Minibinder variants against the Ditrysia Stn1 N-terminal domain-containing protein

The target was the CST complex subunit Stn1 N-terminal domain-containing protein from Ditrysia.

Target sequence: MDNIQKHPLKLYIQDIFRAKQTVENKYIYEIFGIKFKNIMVHGIVTAVYNKCSTTTNLEISDATASVQVYYDTTKSNNNLSNNTIKELLKDFAKASKYHDDNLNCISSLLDLMIKKKDNIMNFIEGDYVSVVGDIFVDEIRNIRMLSAYECKPTSIERDVVWMEELRYLYENFYLWNKISDNTEPPEIT

Starting minibinder sequence: SREKEEERQLYQRMIRNLKIMRKYLQDDLASLLRAGADQKDIALTRFKLAQARRAIALNQAFIAAL

This is the structural model for those sequences.
């Protein structure tokens, strides 16, 4: 078991297409001497297509390339069951008979959780997004894509910081790692 | 008594579900920080997480008082 990057590897979109699939595991990729599964990229949404109730496709671009993204919200790592909220509402109503103090913190929490105004697939062209996912090959189009676990809105100001962070990582870790023998890259959060 | 046992089960069920919600909120906060999300979204999630923690502690105290 070689050193597989623990945190999503932060990349320019172009390097999704430069990474090489490993021989031992078709789901593990390698670039800059780093083996990885999960990646993080930022970009601007340039297309939205095949939008359904729980899934959507996006095309996102940065200054280096574009990539197709398949986002299935039911496969998100961070999924909260509607049943959990329903059970808490029911039990909270029962508990309110015994204690007024339960009303303050639990009520405020449940109210905020019920007021879900964020549509986690409500992306349009021009939006800045952060995508975390895995590389896969779409057999129909025979192209590399991302299977996303997370798609979060971000901003143009954050995109500037992201590009600065990537430049720092490439210059000081990714390219340095190619030169240095037996040097393990630092964990990237 | 039967009524006290029913009340204990109520609080225990609430704690169990609040812990699930706390983990969800912890993971959501980590994701927002990695994405560099807007400060308002981060602050709201931190507030939700604080409320979940308070709610767990409160229900634990209710059980202890039975």

Every structure and binding outcome described here was predicted by computation, and none was measured.

The first mutant, E7R, was predicted to be neutral relative to the starting design. In helix 1 of the binder, both Glu7 and Arg7 lay against target Tyr98, suggesting that this contact did not depend on the sign of the charge. The starting design remained the running best.

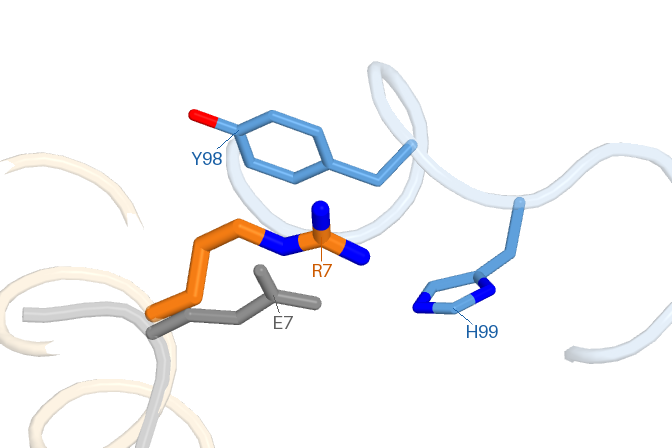
E7R beside target Tyr98 and His99, with the old side chain in gray, the new one in orange and target residues in blue. The close-ups each come from a single predicted structure, whose polar contacts are dashed; the text follows the consensus of the predictions, so the two can differ.

With Y11Q+Y24E+D27T, all in helix 1, predicted binding was reduced. Binder Tyr11 had touched and hydrogen-bonded to target His99, whereas Gln11 bonded to target Tyr98. Binder Tyr24 had covered target Asn78, Asn79, Leu80 and Met113, with a backbone hydrogen bond to Asn78, but Glu24 met only target Ser81. Binder Thr27 lost touch with target Asn78, and binder Asp28 lost its salt bridge to target Lys152. Removing two aromatic rings probably cost buried surface, although no single change could be blamed. The mutant was dropped.

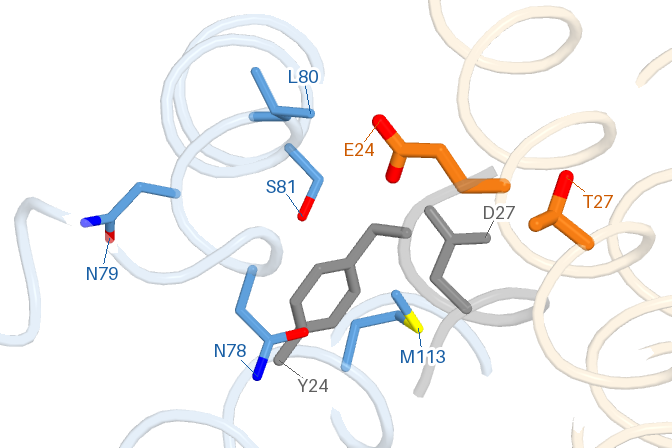
Y24E and D27T with target Asn78, Asn79, Leu80, Ser81 and Met113.

E7M left predicted binding unchanged and was not kept. Unlike the glutamate, binder Met7 made no lasting contact with target Tyr98, so that contact appeared to contribute little.

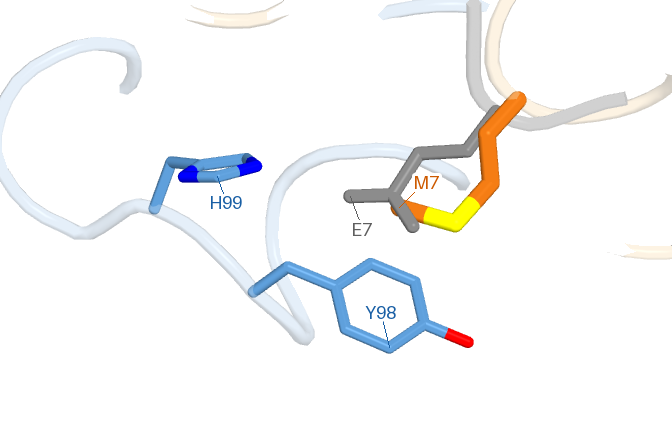
E7M with target Tyr98 and His99.

K48Y, in helix 2, was predicted to be beneficial and became the running best. Binder Lys48 had rested on a hydrophobic patch formed by target Leu109, Leu112 and Met113. Tyr48 kept both leucines and exchanged Met113 for target Ser108, while several packing contacts shifted elsewhere. An uncharged ring plausibly suited this patch better than lysine, whose charge is costly to shield from water.

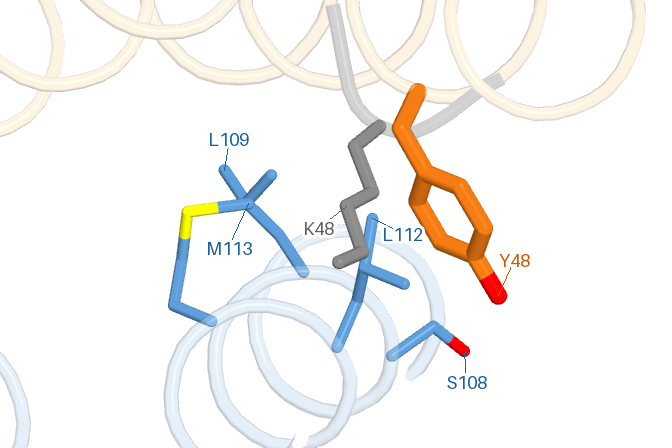
K48Y with target Ser108, Leu109, Leu112 and Met113.

Y48M, at the same position, improved predicted binding further and was carried forward. Binder Met48 left target Ser108, stayed on Leu109 and Leu112, and reached Met113 and Lys116. Target Lys116 also gained a contact with binder Leu25 and a hydrogen bond with binder Thr45. The flexible, nonpolar methionine may have followed the surface of this target helix more closely than a rigid ring could.

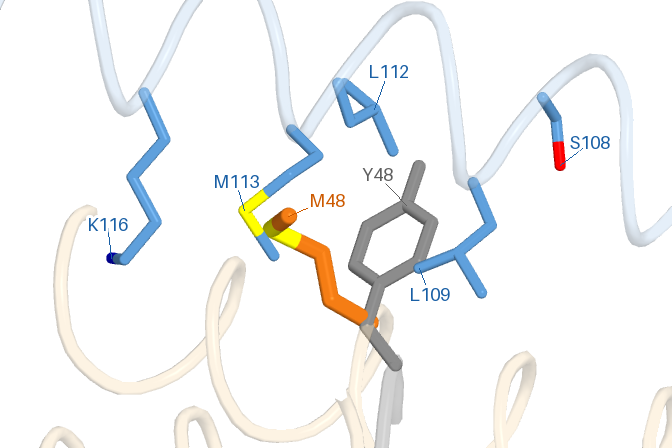
Y48M with target Ser108, Leu109, Leu112, Met113 and Lys116.

For F62Y, the prediction was neutral. Binder Phe62, late in helix 2, had touched target His99, Asn102 and Leu103, and Tyr62 retained the first two. The added hydroxyl found no hydrogen-bond partner on the target, which may explain the lack of gain. Phenylalanine stayed.

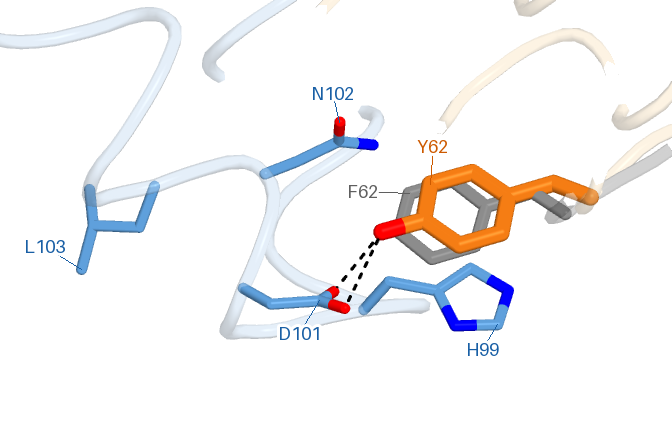
F62Y with target His99, Asp101, Asn102 and Leu103.

Predicted binding was improved by E7R+D27N+D38P, and all three changes entered the running best. Binder Arg7 lay on target Tyr98 as the glutamate had, and binder Asn27 added a hydrogen bond to the existing contact with target Asn78. In the loop between the binder's helices, Asp38 had made no stable contact, whereas Pro38 settled against target Pro153 and Thr154. Nearby, binder Ser31 gained contact with target Lys152, and binder Leu32 with target Pro153. Proline restricts the backbone and may have steadied the loop against the target. E7R alone had been neutral in the starting design, so the other two changes were the likelier contributors, but neither was tested alone.

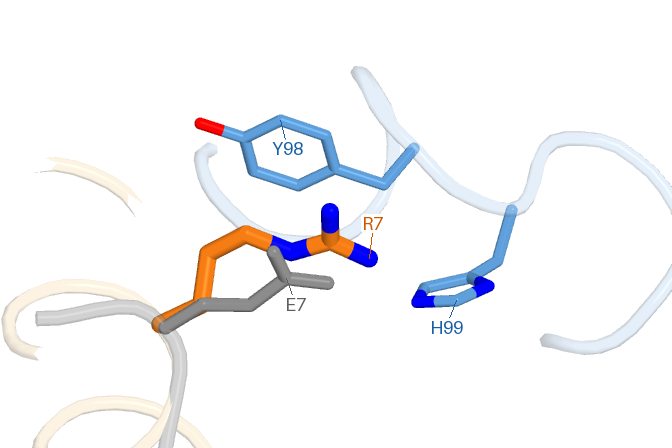
E7R with target Tyr98 and His99.

M21I was predicted to be neutral and was set aside. Binder Met21, in helix 1, had sat among target Leu80, Leu88, Leu109 and Met113. Ile21 traded Leu88 for target Thr84 and kept the rest. This hydrophobic cluster apparently accepted a branched nonpolar side chain about as well as a linear one.

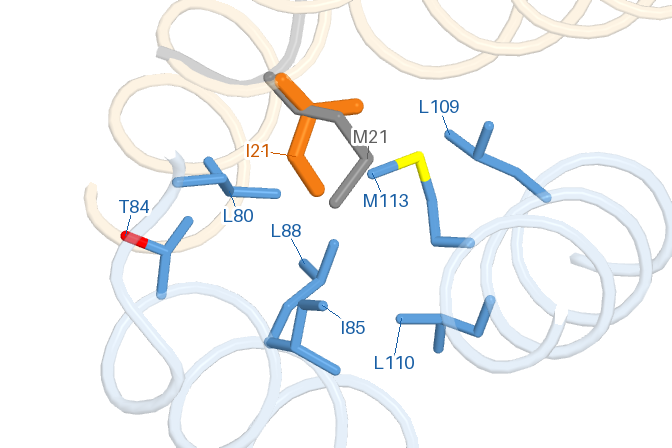
M21I with target Leu80, Thr84, Ile85, Leu88, Leu109, Leu110 and Met113.

After D28E, predicted binding was unchanged. In the running best, binder Asp28 in helix 1 formed salt bridges with target Lys116 and Lys152, and Glu28 preserved both. The flexible lysines presumably accommodated either length of acidic side chain. Aspartate was retained.

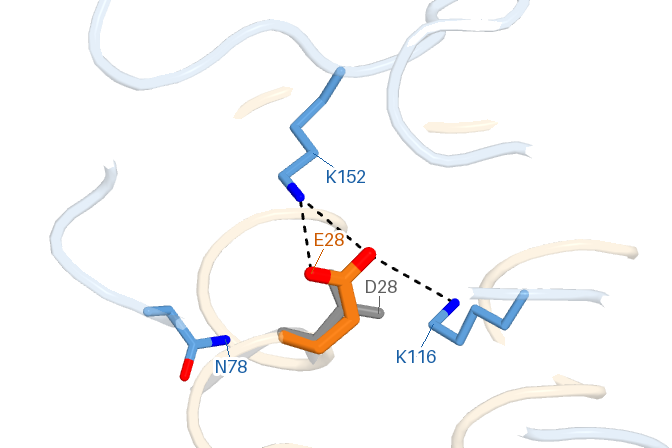
D28E with target Asn78, Lys116 and Lys152.

The helix 2 change R54V came out neutral in the prediction and was not adopted. Binder Arg54 had leaned on target Cys105, which the shorter Val54 only grazed. That contact therefore seemed to matter little.

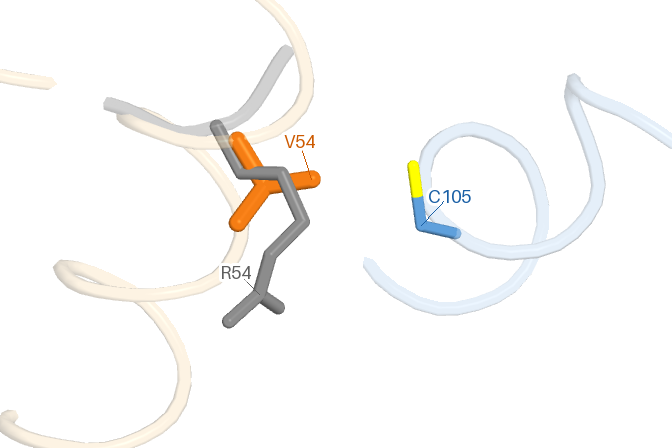
R54V with target Cys105.

N27K left predicted binding unchanged, so the running best kept its asparagine. Binder Lys27 still lay against target Asn78 but lacked the hydrogen bond made by Asn27, which suggested that this bond was dispensable.

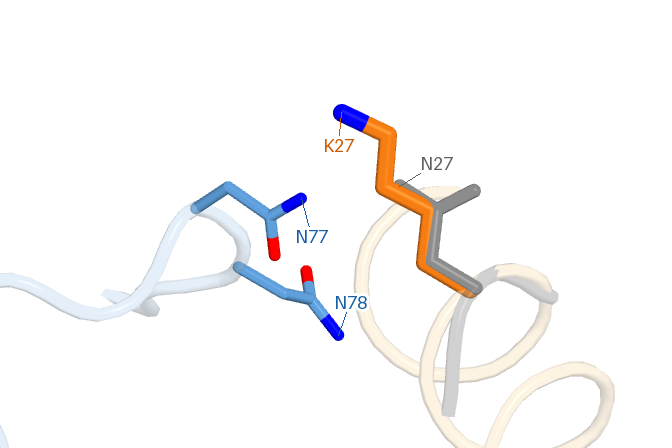
N27K with target Asn77 and Asn78.

L58I was also predicted to be neutral. Leu58 and Ile58, in the binder's second helix, each contacted target Asn102, and moving the branch point of the side chain altered no other contact. Leucine was kept.

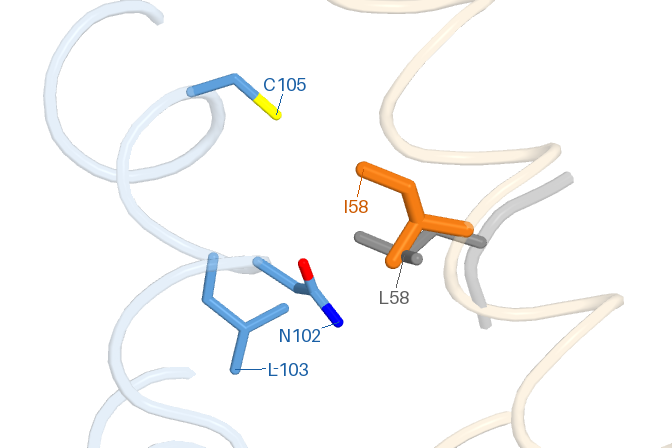
L58I with target Asn102, Leu103 and Cys105.

With Y24I+L32Q+Q51H, predicted binding was unchanged and the running best stood. Binder Ile24 held on to target Asn78, Asn79 and Leu80, but lost the backbone hydrogen bond and the tyrosine's reach to target Met113 and Lys116. Binder Leu32 had rested on target Lys152 and Pro153, whereas Gln32 only brushed target Lys116 and Lys152. Binder His51 touched target Cys105 and Leu109, as Gln51 had. New contacts from binder Asn27 to target Asn77 and from binder Asp28 to target Asn78 may have offset the losses, but the contacts did not fully explain the outcome.

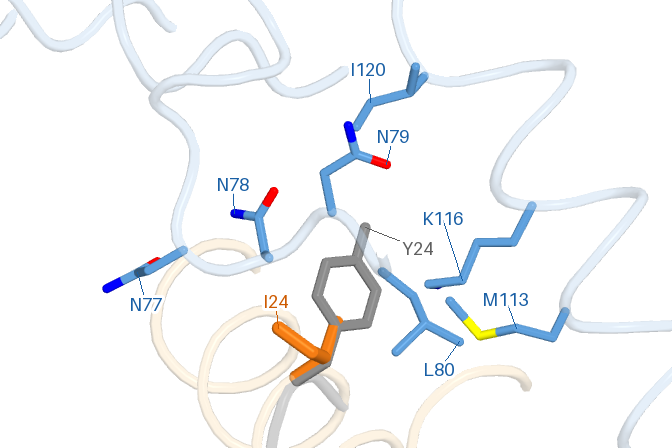
Y24I with target Asn77, Asn78, Asn79, Leu80, Met113, Lys116 and Ile120.

L10F was predicted to be deleterious and was discarded. Binder Leu10, in helix 1, had fitted against target Asp91, Lys94 and Ala95. Phe10 kept these and added target Tyr98, but binder Met14, one turn along the helix, lost target Leu88 and Phe92. The bulkier ring may have gained its own contact at the expense of more valuable hydrophobic packing next to it.

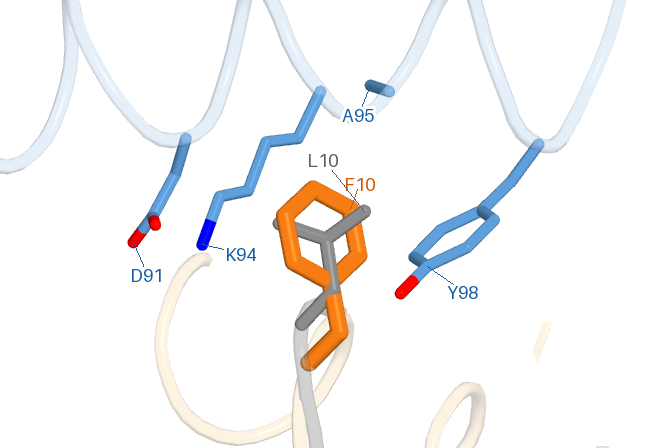
L10F with target Asp91, Lys94, Ala95 and Tyr98.

L32K reduced predicted binding and was not carried forward. Near the end of helix 1, binder Lys32 gave up the leucine's packing against target Lys152 and Pro153 and placed a positive charge close to target Lys116. Binder Leu25 and Asp28 also lost packing against that lysine, as did binder Ser31 against target Lys152. Since glutamine at position 32 had been tolerated, albeit with two other changes, charge repulsion was a likelier cause than the loss of leucine alone.

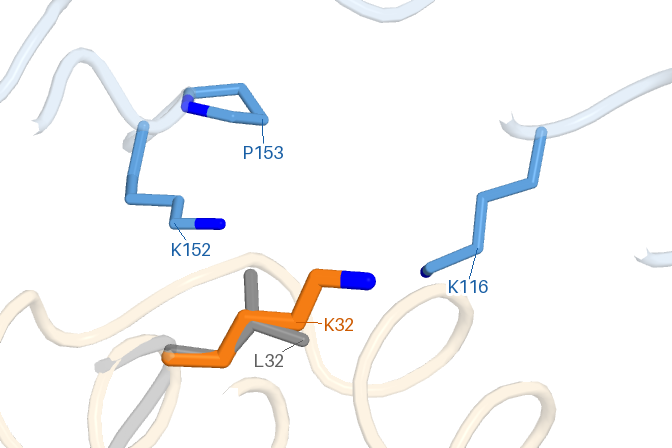
L32K with target Lys116, Lys152 and Pro153.

The best design overall was the one produced by E7R+D27N+D38P on the Met48 background. It differed from the start by E7R+D27N+D38P+K48M, its predicted binding was greatly improved, and its interface was modelled with confidence.

Final sequence: SREKEERRQLYQRMIRNLKIMRKYLQNDLASLLRAGAPQKDIALTRFMLAQARRAIALNQAFIAAL

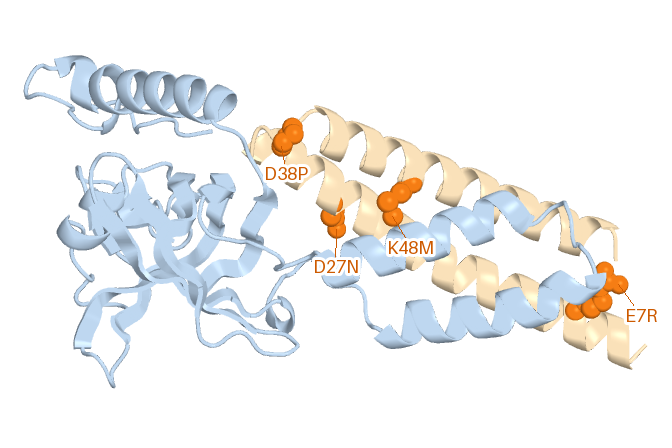
The whole final complex, with the target in pale blue, the binder in pale orange and the side chains that differ from the start as orange spheres.

Taken together, the predictions favored nonpolar side chains over the target's hydrophobic face, formed by Leu80, Leu88, Phe92, Ile106, Leu109, Leu112 and Met113. Binder position 48 gave the clearest evidence, with methionine preferred to tyrosine and tyrosine to lysine. Binder position 21 accepted methionine or isoleucine, while binder Met14 and Leu18 lay on the same face but were never varied. Around target Lys116, Lys152 and Pro153, the favored binder carried an acidic residue at 28 and an uncharged one at 32, along with Pro38 in the loop, which was tested only in combination. Binder positions 7, 27, 54, 58 and 62 tolerated the single changes tried. The predictions argued against a positive charge at binder position 32 or 48, against enlarging binder Leu10 to phenylalanine, and against replacing binder Tyr11 and Tyr24 with smaller polar residues, at least together with D27T.